User: I am looking at a nanobody designed against a GIY-YIG domain-containing protein from the Patescibacteria group, possibly just one domain of it.

Target: MRPGYVYILQSPNCQRWYIGSTIDLEKRVREHNANRVSATRKKGPWLPLFVQEYETLQSARKIEAWLKRQKSRLLLQRIIREGNIAKQISRGVA

Starting nanobody: DVQLVESGGGLVQAGGSLRVSCAASGRTSGIRAMGWFRQAPGKEREFVAAISLRDGSTYYADSVKGRFTISRDSAKNTVYLQMNSLKPEDTAVYYCAASYISDSDFIGKAYVYRYWGQGTQVTVSS

Folding the sequences together gives this model.
């Protein structure tokens, strides 16, 4: 299985944040900055301020969904400052 | 996860040379760039050099251009920083770092580097 990546982009011009997940981070960041992603078009430049690898894209997507549900700028700022998403998507944790 | 281990730091006289190394291990297949940052006492961490593992392109801070050379040995997952014509202002802890991004717009930015080594001290005496 391929790893997946959760990423957080910031647009300093629009004071906006974008949360996403992907199997190819570098390509996806280029797509955002080439205005080929509808959610982020014309709101760039987009700076990839945070990336975290997960064992699968499915795991990354679950983390992405959880982050979006929090609707919390303070959480995103903490993640970027600390360099880690502490939330675990786990089964059978001891 | 990726572990980075630096080595090769030490004490050297001004005008001298030193080579530091960084060995990467763990889940390295997604890493697209490796680089070096440094931090002197009382100063912010600054970019020194980076190499794209995708195409071999190299990048340098203006303060080290012509004196420092970054290179890699892909067979050993190791990058090297050859530091020539060293000056007292090069004294710092040198950190190896690794990133999932190698794009030239980002490769010199500390915020794209996910993994960091423990650092190795380089001291240049006058």

How does it sit?

Advisor: Mostly through CDR3, with residues numbered sequentially along each chain. The nanobody's Y100, I101, F106 and Y111 cover a largely hydrophobic patch including target L25, V29, L47, P48 and V51, while its R114 hydrogen-bonds to a strand edge. From CDR1, R27 forms a salt bridge with target E53, and R32 with target D24 and E26. All structures and outcomes here are computed, not measured.

User: Taking the start as the parent, what does Y111G do? That tyrosine lies against target L47, P48 and L49.

Advisor: The mutant ranks far lower. Glycine only grazes target P48 and L49, and the nanobody shifts. Its S29 gains a hydrogen bond to target E53, but R27 loses its salt bridge and Y100 leaves target Y5 and E53. The ring probably helps hold the whole binder in place.

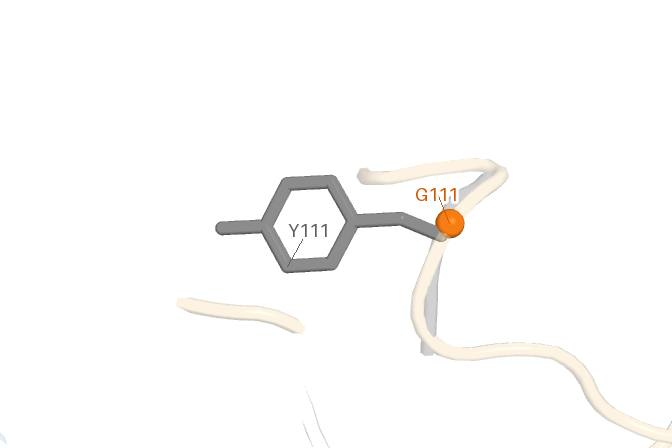
Y111G, with the old binder overlaid on the new pose; close-ups show old side chains in gray, new ones in orange and any nearby target residues in blue. Dashes in these pictures mark polar contacts in a single prediction; some don't hold up in repeat predictions, and the text doesn't count them.

User: What about G30I+A110E+R114Y? G30 brushes target Y5, A110 has no stable partner, and R114 hydrogen-bonds to target Q52 and the backbone of V51 and G83.

Advisor: This combination is predicted to be very harmful. No reliable binding arrangement emerges. Losing the arginine's hydrogen bonds may contribute, but the substitutions cannot be separated.

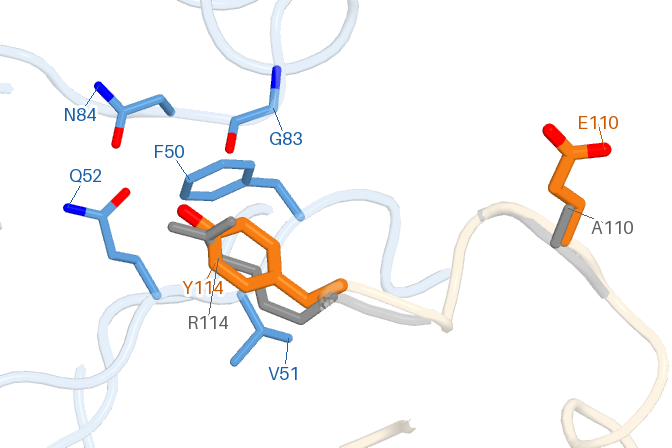
R114Y and A110E on the parent's pose, beside target F50, V51, Q52, G83 and N84.

User: And R114S alone, changing the residue that bonds to target V51, Q52 and G83?

Advisor: It is inferior by the score. Serine keeps only a faint contact with target V51. It is probably too short to reach the backbone carbonyls, which suit arginine's hydrogen-bond donors.

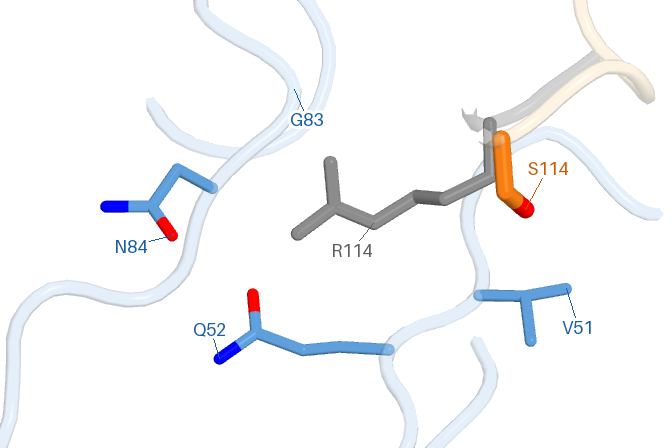
R114S with target V51, Q52, G83 and N84.

User: R32 pairs with target D24 and E26. How does R32N fare?

Advisor: The substitution is predicted to be harmless, with no real gain, so the parent stays. Asparagine hydrogen-bonds to target E26, suggesting that a neutral polar contact can stand in for the salt bridges here.

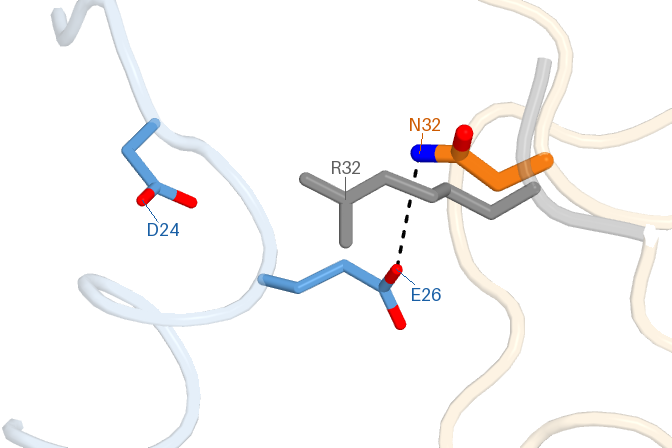
R32N with target D24 and E26.

User: Consider Y100F+F106G+R114Y. Y100 touches target Y5, V51 and E53, hydrogen-bonding to the last. F106 covers target V29, L47 and P48, and R114 holds the strand edge.

Advisor: Together they are predicted to destabilize the complex severely. The nanobody has no dependable placement. A hydroxyl, a ring and the arginine disappear at once, so the share of each is unknown.

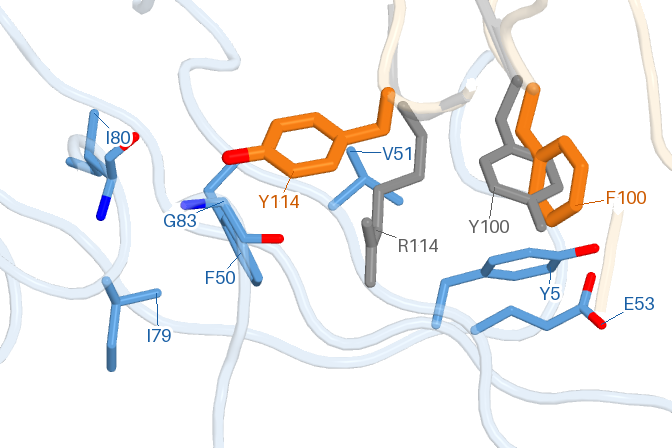
R114Y and Y100F on the parent's pose, near target Y5, F50, V51, E53 and G83.

User: What does Y100F do by itself, removing the hydroxyl from the ring beside target Y5, V51 and E53?

Advisor: This mutant ranks lower. The nanobody adopts another pose, with the phenylalanine against target P48, F50 and V51. The hydrogen bond to target E53 may have helped keep the ring in position.

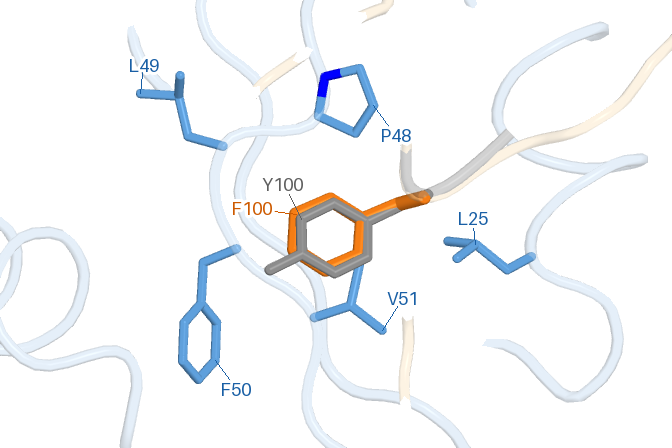
Y100F with target L25, P48, L49, F50 and V51, the old binder overlaid on the new pose.

User: S102 hydrogen-bonds to target E26 through both backbone and side chain. What happens with S102A?

Advisor: The ranking is essentially unchanged, and the parent is kept. Alanine retains the backbone bond to target E26, so the hydroxyl appears dispensable.

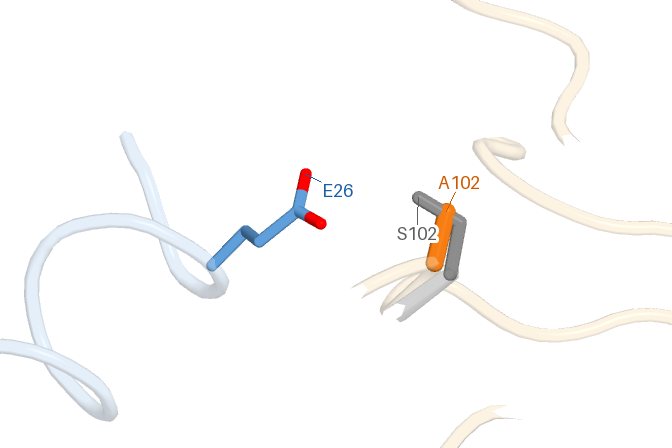
S102A with target E26.

User: Take I101Y+V112Y+R114T. I101 rests on target L25 and P48, V112 skims P48, and R114 bonds to target V51, Q52 and G83.

Advisor: By the score, the mutant is far inferior. Its position on the target is unresolved. Larger rings might crowd target P48, and threonine lacks arginine's reach, but neither explanation is isolated.

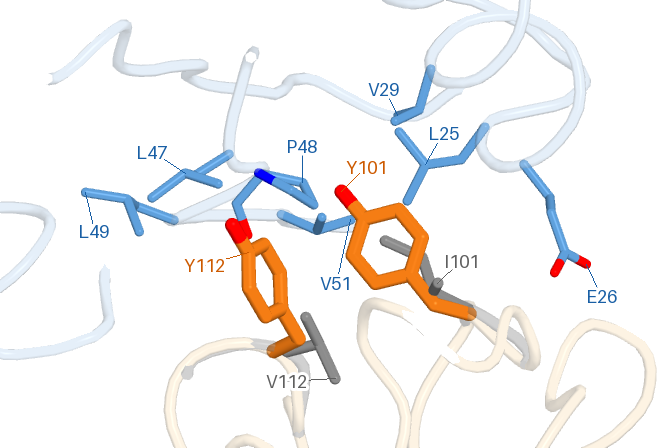
I101Y and V112Y on the parent's pose, near target L25, E26, V29, L47, P48, L49 and V51.

User: And Y100F+I101Q+Y111V? The original residues touch target Y5, V51 and E53, then L25 and P48, then L47 through L49, respectively.

Advisor: That set ranks far below the parent, and no trustworthy complex is predicted. A polar glutamine and a smaller valine plausibly cover the hydrophobic patch poorly, on top of the missing hydroxyl.

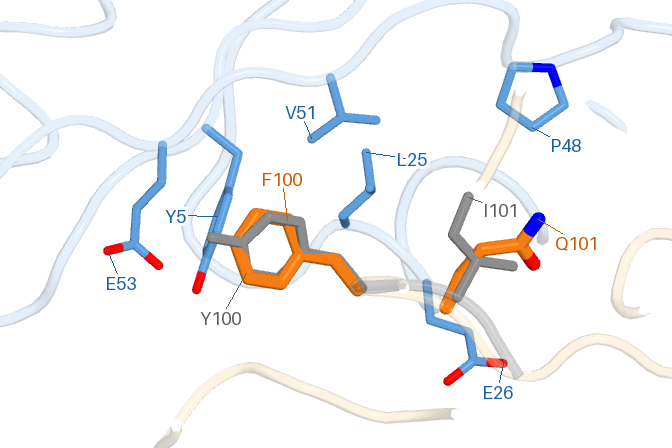
Y100F and I101Q on the parent's pose, near target Y5, L25, E26, P48, V51 and E53.

User: How about Y100K, at that same site against target Y5, V51 and E53?

Advisor: Lysine is predicted to be strongly destabilizing, leaving the binding geometry uncertain. Although it could in principle pair with target E53, a flexible charged chain is probably a poor replacement for a flat ring against Y5 and V51.

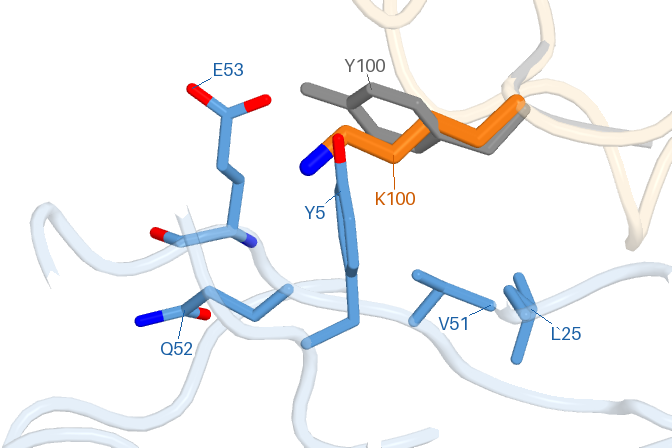
Y100K on the parent's pose, with target Y5, L25, V51, Q52 and E53.

User: What comes of G30D+Y100F+S102G? G30 lightly touches target Y5, Y100 meets target Y5, V51 and E53, and S102 bonds to target E26.

Advisor: The mutant ranks far higher and becomes the parent. D30 forms a salt bridge with target R2, and both leans on and hydrogen-bonds to target Y5. F100 sits against target Y5, L25 and V51, while G102 keeps the backbone bond to E26. The nanobody's R27 also gains target E55, I101 gains V29, and D103 settles against E26. The aspartate's new contacts are a plausible cause, but the result belongs to the three substitutions together.

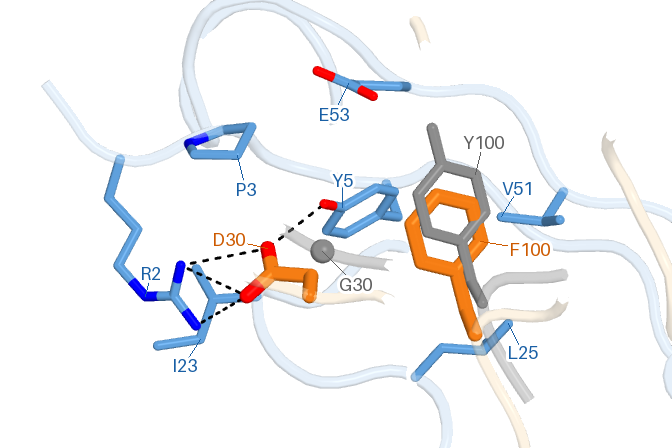
Y100F and G30D with target R2, P3, Y5, I23, L25, V51 and E53.

User: From this parent, what does D30G+R32Y+R54Y do? D30 engages target R2 and Y5, and R32 lies against target E26. R54, in CDR2, pairs with E26 while sitting near the like charge of target R30.

Advisor: It is predicted to be highly harmful, and no convincing docked structure results. Charged partners for both target R2 and E26 vanish, which may explain it without singling out D30.

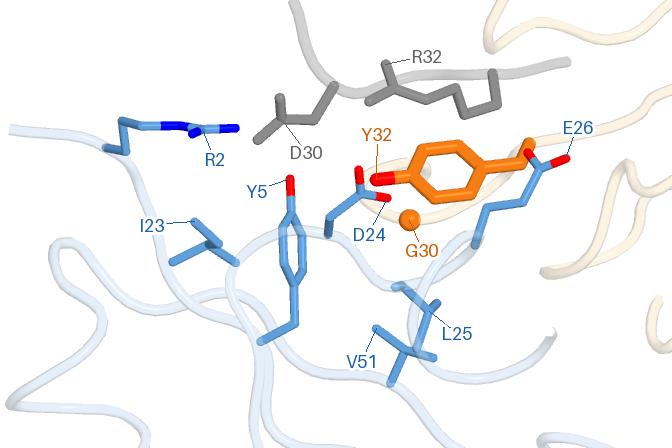
R32Y and D30G with target R2, Y5, I23, D24, L25, E26 and V51.

User: Y111 still covers target L47, P48 and L49. What about Y111P?

Advisor: Proline is far inferior by the score. It makes only slight contact with target P48 and L49. The nanobody's F106 picks up target L47, while D103 no longer rests on E26. As with glycine, the likely problem is losing a broad side chain over this strand.

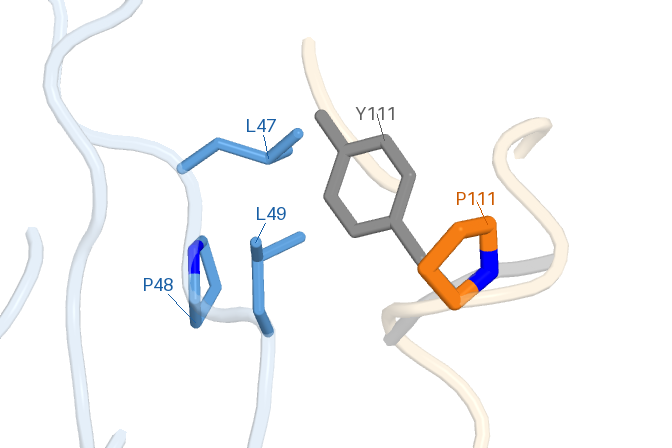
Y111P with target L47, P48 and L49.

User: And F100Y, where the phenylalanine sits against target Y5, L25 and V51?

Advisor: This is predicted to be helpful, and the mutant is now the parent. Tyrosine touches the same residues. The nanobody's R27 gains close contact with target E53, while I101 loses V29 and Y115 loses a hydrogen bond to E53. Tyrosine outranks phenylalanine in both backgrounds, but here it shows no hydrogen bond to target E53, so the contacts do not explain the gain.

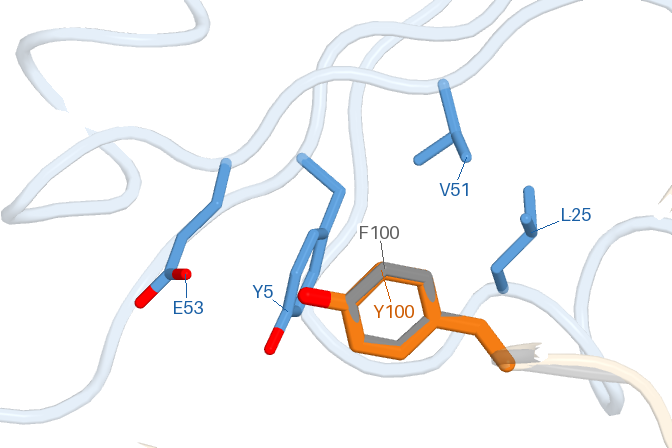
F100Y with target Y5, L25, V51 and E53.

User: F106 now lies on target V29 and P48. How does F106Y compare?

Advisor: It ranks lower. The ring keeps those contacts and adds hydrogen bonds to target N33 and the W46 backbone, while the nanobody's I101 gains target E26. The contacts give no clear reason, though the new bonds may not repay the cost of stripping water from the hydroxyl.

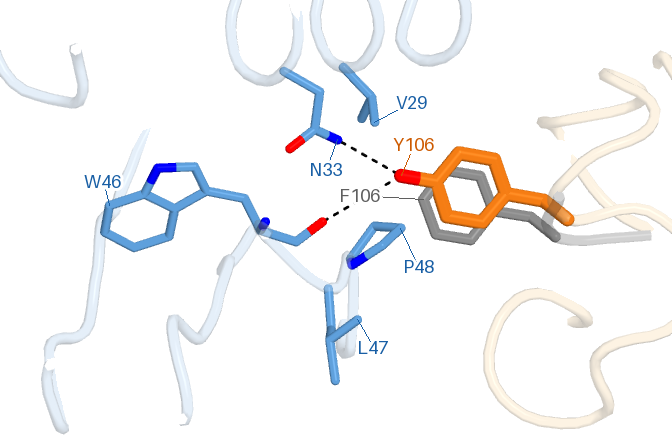
F106Y with target V29, N33, W46, L47 and P48.

User: What does R27I do? The arginine touches target P3 and forms salt bridges with target E53 and E55.

Advisor: It is predicted to destabilize the complex. Isoleucine finds no lasting partner, the nanobody's D1 leaves target E53, and D103 stops resting on target R30. This acidic patch seems to favor a long, positive side chain.

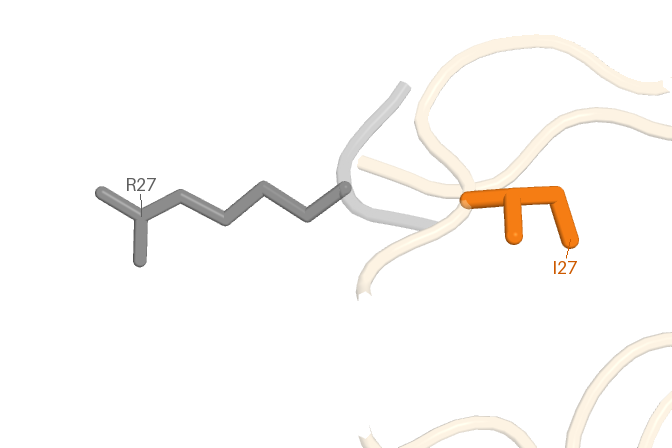
R27I, with the old binder overlaid on the new pose and no target residue near enough to draw.

User: And R32S+F106S+Y115P? R32 pairs with target E26, F106 covers target V29 and P48, and Y115 just reaches target E53.

Advisor: The mutant ranks much lower, with no well-defined placement. Serine would leave the hydrophobic site poorly covered, and proline could distort the base of CDR3, but their effects cannot be told apart.

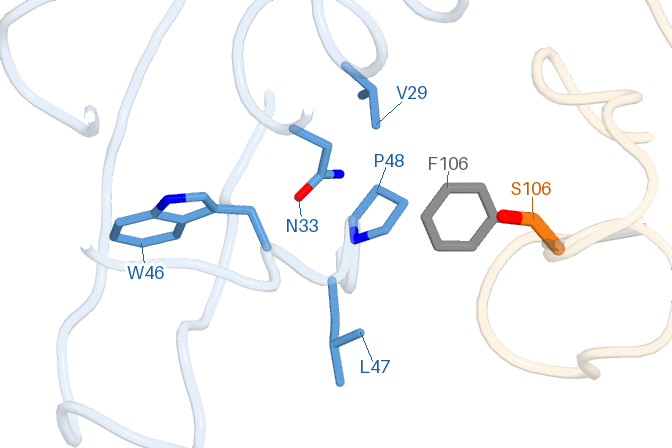
F106S on the parent's pose, with target V29, N33, W46, L47 and P48.

User: Which design is best overall?

Advisor: The parent obtained with F100Y. With that tyrosine restored, it differs from the start only by G30D+S102G. It ranks far higher than the start, and its interface is predicted with confidence.

Final nanobody: DVQLVESGGGLVQAGGSLRVSCAASGRTSDIRAMGWFRQAPGKEREFVAAISLRDGSTYYADSVKGRFTISRDSAKNTVYLQMNSLKPEDTAVYYCAASYIGDSDFIGKAYVYRYWGQGTQVTVSS

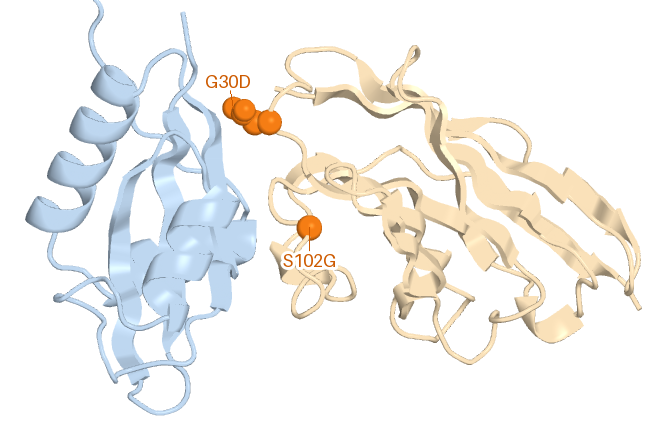
The whole final complex, with the target pale blue, the nanobody pale orange and the changed positions as orange spheres.

User: So what does this target want from a binder?

Advisor: The predictions favor broad coverage of its hydrophobic patch by CDR3: Y100 against target Y5, L25 and V51, F106 against V29 and P48, and Y111 along L47 through L49. The nanobody's I101 also sits on target L25 and P48, though it is never changed alone.

Around that patch, they favor R114 for the target backbone at V51 and G83, and R27 for target E53 and E55. An aspartate at nanobody position 30 complements target R2 and Y5, although its benefit is seen only alongside S102G. Position 102 appears to need just its backbone bond to target E26, and position 32 tolerates asparagine in the starting design.

The predictions disfavor glycine or proline at 111, lysine or phenylalanine at 100, shortening the arginines at 27 and 114, and adding a hydroxyl at 106, even though that hydroxyl makes new hydrogen bonds.